User: My target is an HTH cro/C1-type domain-containing protein from Rhizobium, and my starting design is a 75-residue minibinder.

Target: MHVFRLPKGALIDMNMVSKIAKSPVAPSVGALLAEARLARGYSLDDVAETTGLTVAEVAALENDADFDASRIRRTASALGILEKICDAPR

Starting design: SRKFEILFNALFNYVKYQVDDEEKLEKAEKYLREVLEEGMEKKKSKEEIKADFVKKVGIENPEILDWMDAFFDRQ

Structure prediction before any mutation:
């Protein structure tokens, strides 16, 4: 069962709703990180050097290829978006 | 430098996220930049800078200290 619902009267089957839910309607963690970095004008190298990650590691986070909590927290801190990314208690 | 400002903001954001102690937050606001800037200006070792951070701010968070290590190793 999916959690997405369309407005009343939509004639969309479960397959169509699933495809819509997979579309870029909700930003991923990687998309949020990339948006924040670009908004600040930081290069991948800027983030990598300050977080202690490699450029490849930062790129992997932004491409949703790496979901390590520690690497996400460091990167989100450098980009000022920890609250958006972390939903765990403090 | 630009990378210094990124580091300072990142560390301060992390402290605000992790620490509930108002005294430690006040000390971080007052002293974190000074500790980092003085350490770089006087070319202190990363160990000295971390010791100054713990002494002045009162935070002994291993992720923050490892972060400072990684930053200074790349300078």

How does the design sit?

Advisor: Its first and fourth helices face the target. On helix 1, Arg2 and Lys3 meet an acidic patch, Ile6 lies against target Tyr42, Asp46 and Thr50, and Ala10, Asn13 and Tyr14 gather around target Ser77. Helix 4 contributes Glu63, Trp67, Phe71 and Arg74. All structures and outcomes here are computed, not measured.

User: The first step is Phe71Asn, replacing a ring that rests on target Thr50. What happens?

Advisor: The variant ranks lower, so the start remains the running best. No reliable pose emerges, leaving the lost ring packing as only a plausible cause.

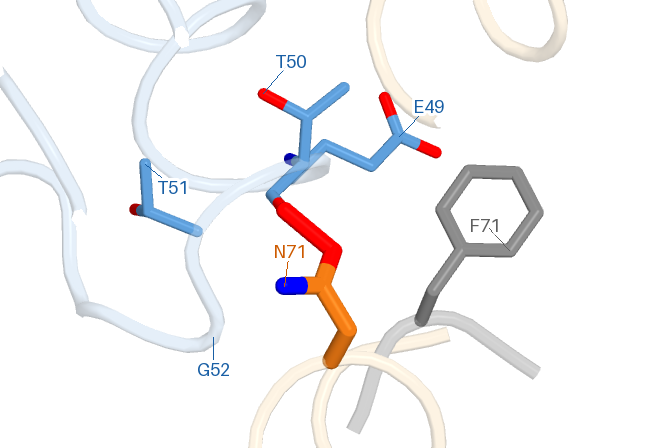
Phe71Asn near target Glu49 and Thr50, with the old side chain gray, the new one orange and target residues blue. These views use one predicted model apiece and draw its polar contacts as dashes; the text follows the consensus of the predictions, so the two can differ.

User: What about Ile6Met, where isoleucine touches target Tyr42, Asp46 and Thr50?

Advisor: Predicted affinity increases greatly, making this the running best. Methionine touches the same residues, while binder Lys3 loses its salt bridge to target Asp45. A longer, flexible, unbranched chain may fit this surface more closely.

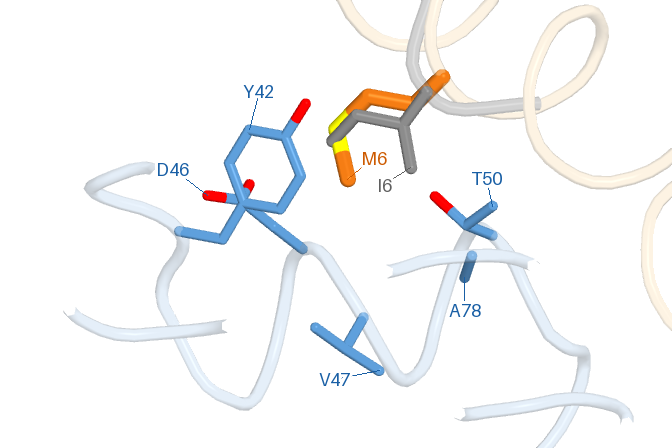
Ile6Met beside target Tyr42, Asp46 and Thr50.

User: Binder Trp67 hydrogen-bonds to the target's Thr50 backbone and lies against its Thr51, Arg74 and Ser77. How does Trp67Glu fare?

Advisor: It is predicted to impair binding severely, and the binder cannot be placed with confidence. A small, charged carboxylate probably cannot substitute for the broad indole ring.

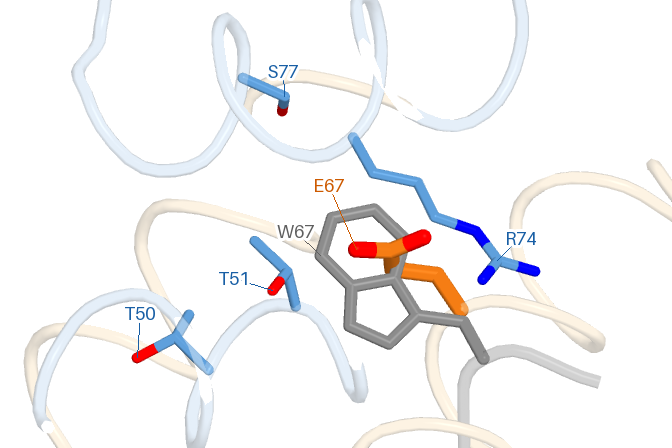
Trp67Glu with target Thr50, Thr51, Arg74 and Ser77.

User: And Ala10Leu with Tyr17Glu, both on helix 1? The alanine touches target Ala78, and the tyrosine target Arg73, Leu82 and Cys86.

Advisor: The pair is inferior by the score. Leucine reaches target Thr51, Arg74 and Ala78, and glutamate trades the ring's packing for a salt bridge to target Arg73. The pose shifts, and binder Asn13 and Tyr14 lose contacts with target Ser77. Crowding or lost packing could be responsible, but neither replacement is isolated.

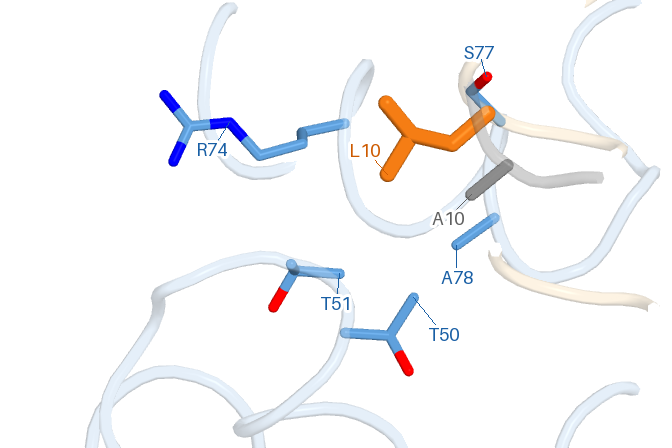
Ala10Leu among target Thr51, Arg74, Ser77 and Ala78.

User: Next come Arg2Leu and Met6Val together. The arginine forms a salt bridge with target Asp46, and the methionine covers target Tyr42, Asp46 and Thr50.

Advisor: Predicted affinity decreases sharply. Leucine finds no lasting partner, valine keeps only target Thr50, and binder Asn13 loses its hydrogen bond to target Ser77. Lost charge pairing and shorter reach may both contribute.

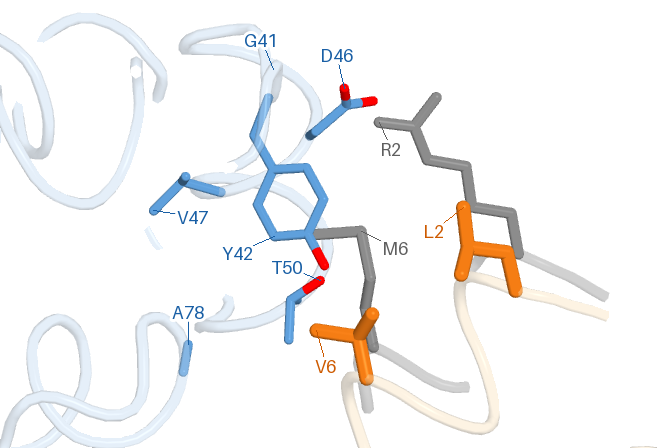
Arg2Leu and Met6Val near target Tyr42, Asp46 and Thr50.

User: Binder Lys3 leans on target Glu49 and forms a salt bridge with it. What does Lys3Asn do?

Advisor: It ranks lower. Asparagine still hydrogen-bonds to that glutamate, suggesting that a neutral bond suits this acidic patch less than a positive charge does.

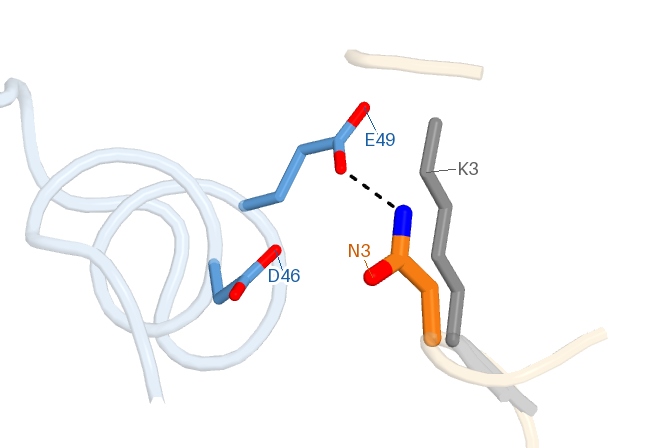
Lys3Asn beside target Asp46 and Glu49.

User: In the running best, Glu63 hydrogen-bonds to target Ser70. What about Glu63Asp?

Advisor: The ranking is essentially unchanged, and glutamate stays. The shorter aspartate only grazes target Ser70 and Arg74, so that hydrogen bond seems to matter little.

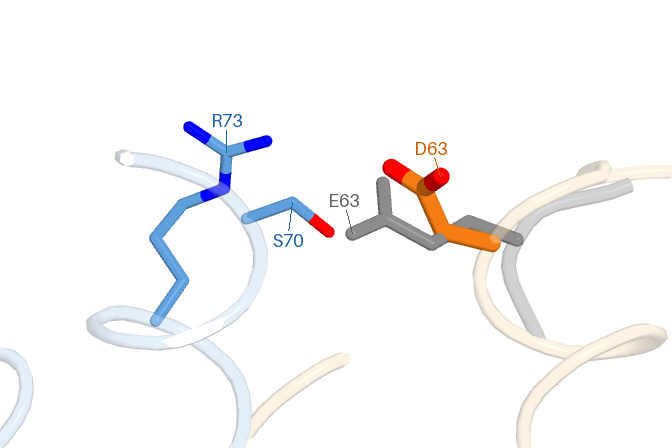
Glu63Asp near target Ser70 and Arg73.

User: How about Trp67Leu, where the indole meets target Thr50, Thr51, Arg74 and Ser77?

Advisor: This is far inferior by the score. Leucine retains target Thr51 and Arg74 but loses the Thr50 backbone bond and the Ser77 contact. Hydrophobic character alone appears insufficient here.

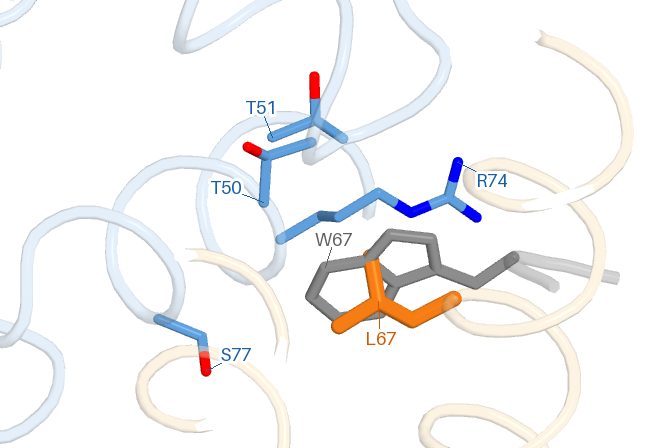
Trp67Leu with target Thr50, Thr51, Arg74 and Ser77.

User: The binder's own Arg74 pairs with the target's Asp45, touches its Ala48 and Glu49, and bonds to its Leu53 backbone. What follows from Arg74Leu?

Advisor: Predicted affinity hardly moves, and arginine is retained. Leucine simply rests on target Gly52. The arginine's polar contacts may gain little over contacts with water.

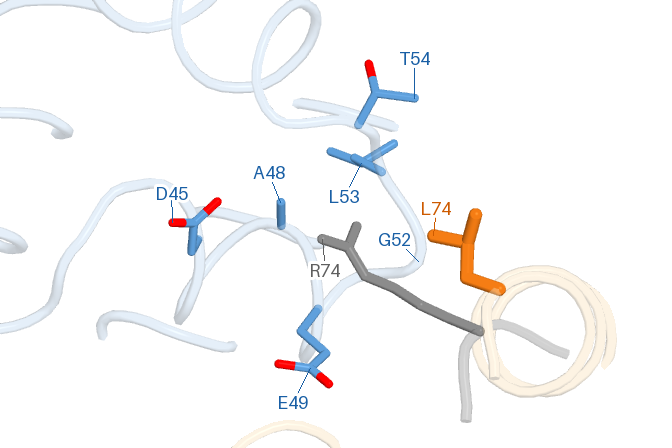
Binder Arg74Leu near target Asp45, Glu49, Gly52 and Leu53.

User: What if Trp67Tyr replaces the indole lying against target Thr51, Arg74 and Ser77?

Advisor: It ranks lower. Tyrosine keeps the bond to the target's Thr50 backbone, adds one to its Arg74 and touches its Thr51 and Arg74, but misses Ser77. The setback is milder than with leucine or glutamate, perhaps because a ring with a hydrogen-bond donor partly mimics tryptophan.

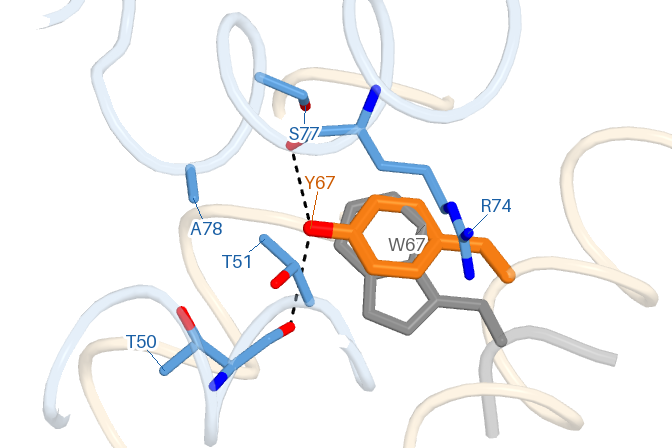
Trp67Tyr among target Thr50, Thr51, Arg74 and Ser77.

User: With Met6 present, binder Phe71 touches target Glu49 and Thr50. How does Phe71Asn do in this setting?

Advisor: Again it is predicted to impair binding. Asparagine hydrogen-bonds to the target backbone at those residues, which apparently does not repay the lost aromatic packing.

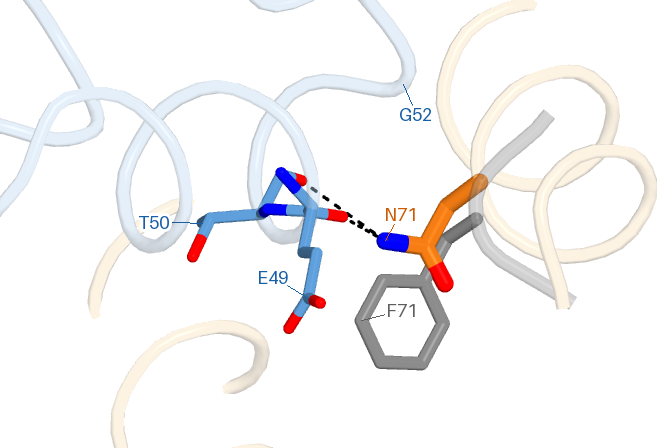
Phe71Asn beside target Glu49, Thr50 and Gly52.

User: And binder Arg74Gln, replacing the side chain that reaches target Asp45, Ala48, Glu49 and Leu53?

Advisor: It ranks about level, so the running best stands. Like leucine, glutamine settles against target Gly52, another sign that this position is tolerant.

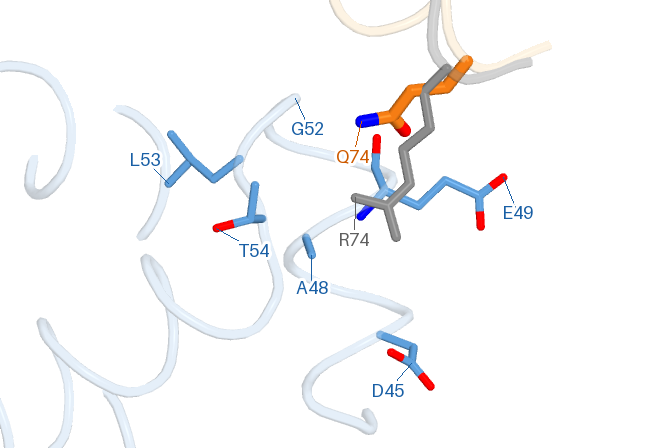
Binder Arg74Gln near target Asp45, Glu49, Gly52 and Leu53.

User: What does Glu63Trp do, at the residue bonded to target Ser70?

Advisor: Predicted affinity decreases greatly. Tryptophan keeps that bond and adds packing against target Arg73 and Arg74, so the contacts do not readily explain the result. Since aspartate is tolerated, added bulk or lost negative charge beside these arginines may be the cost.

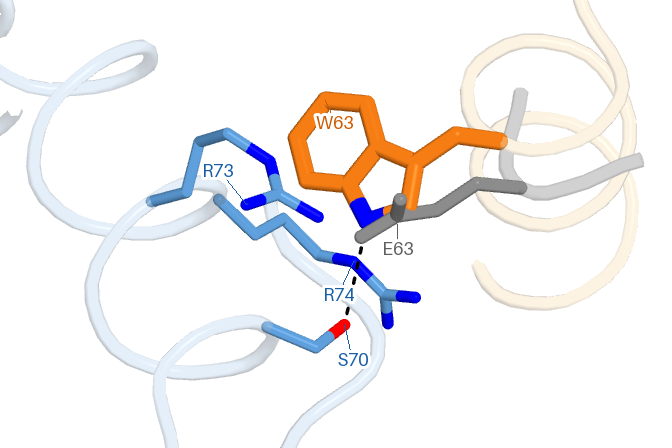
Glu63Trp with target Ser70, Arg73 and Arg74.

User: What about Phe71Tyr, at the ring resting on target Glu49 and Thr50?

Advisor: It ranks far higher and becomes the running best. Tyrosine lies against the same residues, and binder Glu63 gains packing against target Ser70. The hydroxyl may suit these polar surroundings, though no new bond from it accounts for the gain.

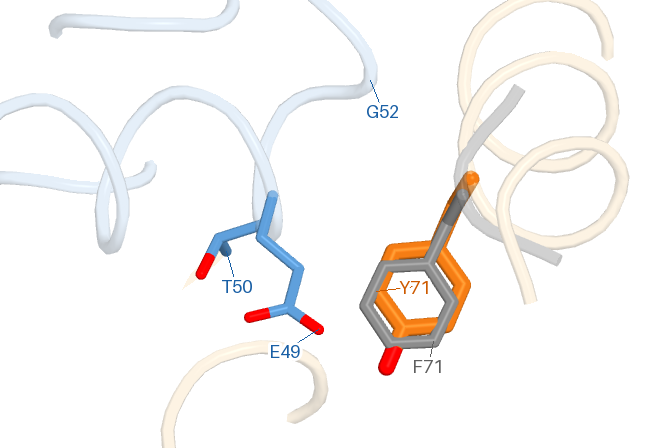
Phe71Tyr beside target Glu49, Thr50 and Gly52.

User: Binder Asp20 sits in a loop without persistent target contact. How does Asp20Lys fare?

Advisor: Predicted binding is about the same, and aspartate stays. Lysine finds no stable partner either, so the charge reversal is probably too remote to matter.

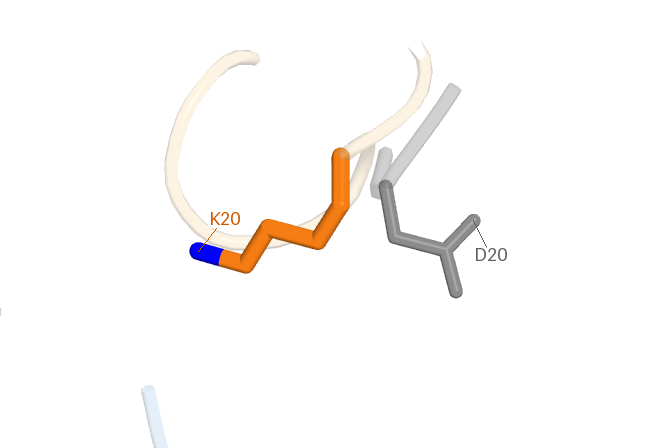
Asp20Lys, with no target residue close enough to draw.

User: Now Met6Thr with Trp67Thr. The methionine meets target Tyr42, Asp46 and Thr50, and the tryptophan target Thr50, Thr51, Arg74 and Ser77.

Advisor: The combination ranks far lower and yields no trustworthy pose. Short, branched threonines probably leave both surfaces uncovered, although their effects cannot be separated.

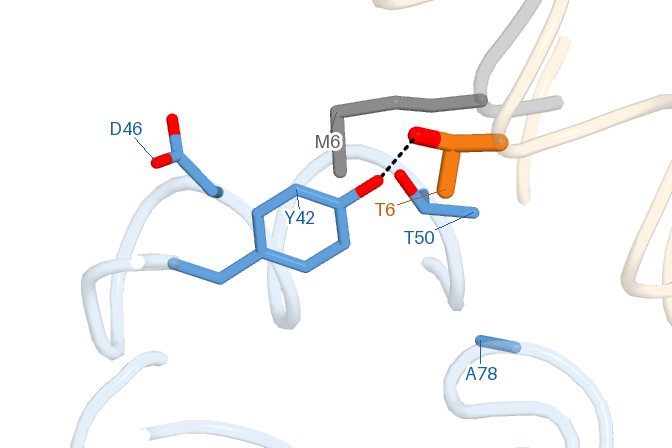
Met6Thr near target Tyr42, Asp46 and Thr50.

User: With Tyr71 in place, binder Trp67 still meets target Thr50, Thr51, Arg74 and Ser77. What does Trp67Glu do here?

Advisor: It is predicted to impair binding heavily, and the placement is again uncertain. The nearby tyrosine apparently cannot compensate for the missing indole.

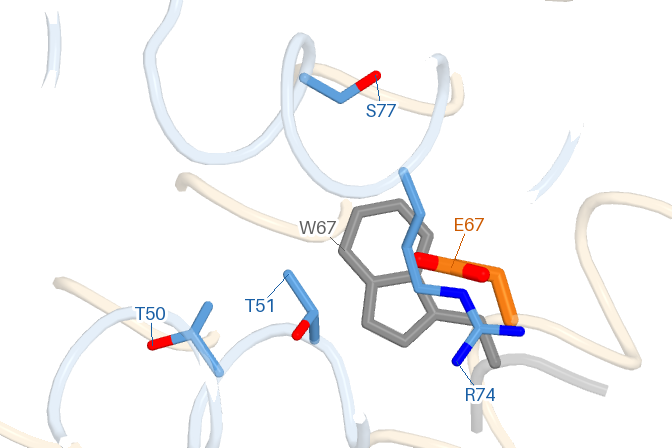
Trp67Glu laid onto the earlier design's pose, with target Thr50, Thr51, Arg74 and Ser77.

User: What about Gln18Leu on helix 1 with Ala70Asp on helix 4? The glutamine has no consistent target contact, and the alanine touches target Gly52.

Advisor: Together they are predicted to improve binding, and both are carried forward. Leucine just brushes target Pro89, while aspartate keeps target Gly52 and forms a salt bridge with target Arg74. Binder Ala10 and Tyr14 gain backbone hydrogen bonds with target Ser77, and Tyr14 also bonds to target Arg73. The salt bridge is a plausible contributor, but neither replacement is assessed alone.

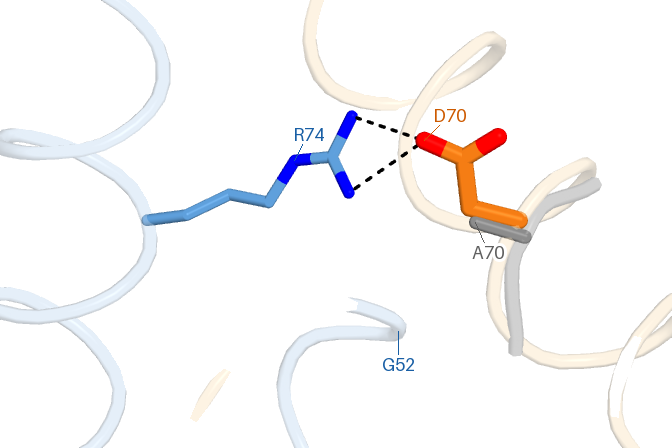
Ala70Asp beside target Gly52 and Arg74.

User: Which design is best overall?

Advisor: The one carrying Ile6Met, Gln18Leu, Ala70Asp and Phe71Tyr. It ranks far higher than the start, and its interface is predicted with confidence.

Final design: SRKFEMLFNALFNYVKYLVDDEEKLEKAEKYLREVLEEGMEKKKSKEEIKADFVKKVGIENPEILDWMDDYFDRQ

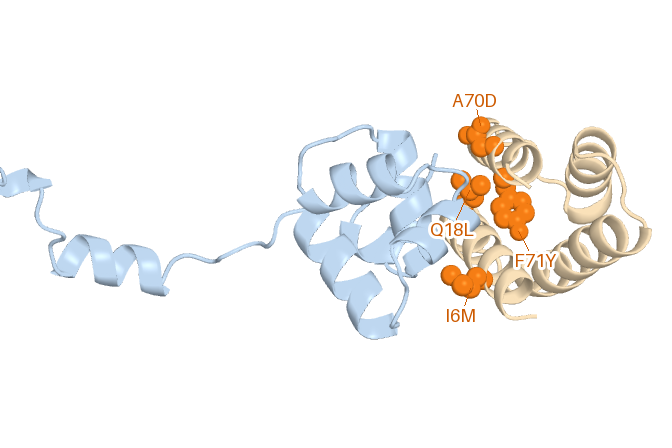
The whole final complex, with the target pale blue, the binder pale orange and side chains that differ from the start as orange spheres.

User: So what does this target want from a binder?

Advisor: The predictions favor an interface carried by binder positions 6, 67 and 71, all converging on target Thr50. They prefer long, flexible methionine at 6, tryptophan at 67 for its broad ring and hydrogen bond, and an aromatic ring at 71, with tyrosine ahead of phenylalanine.

Around that core they favor complementary charges: lysine at 3 facing target Glu49, and an acidic residue at 63 near target Arg73. Paired replacements give more tentative support to arginine at 2, small alanine at 10, tyrosine at 17, and aspartate at 70 alongside leucine at 18. Binder positions 20 and 74 appear tolerant.

They disfavor smaller side chains at 67, short or branched ones at 6, asparagine at 3 or 71, and bulky tryptophan at 63, even though it adds contacts.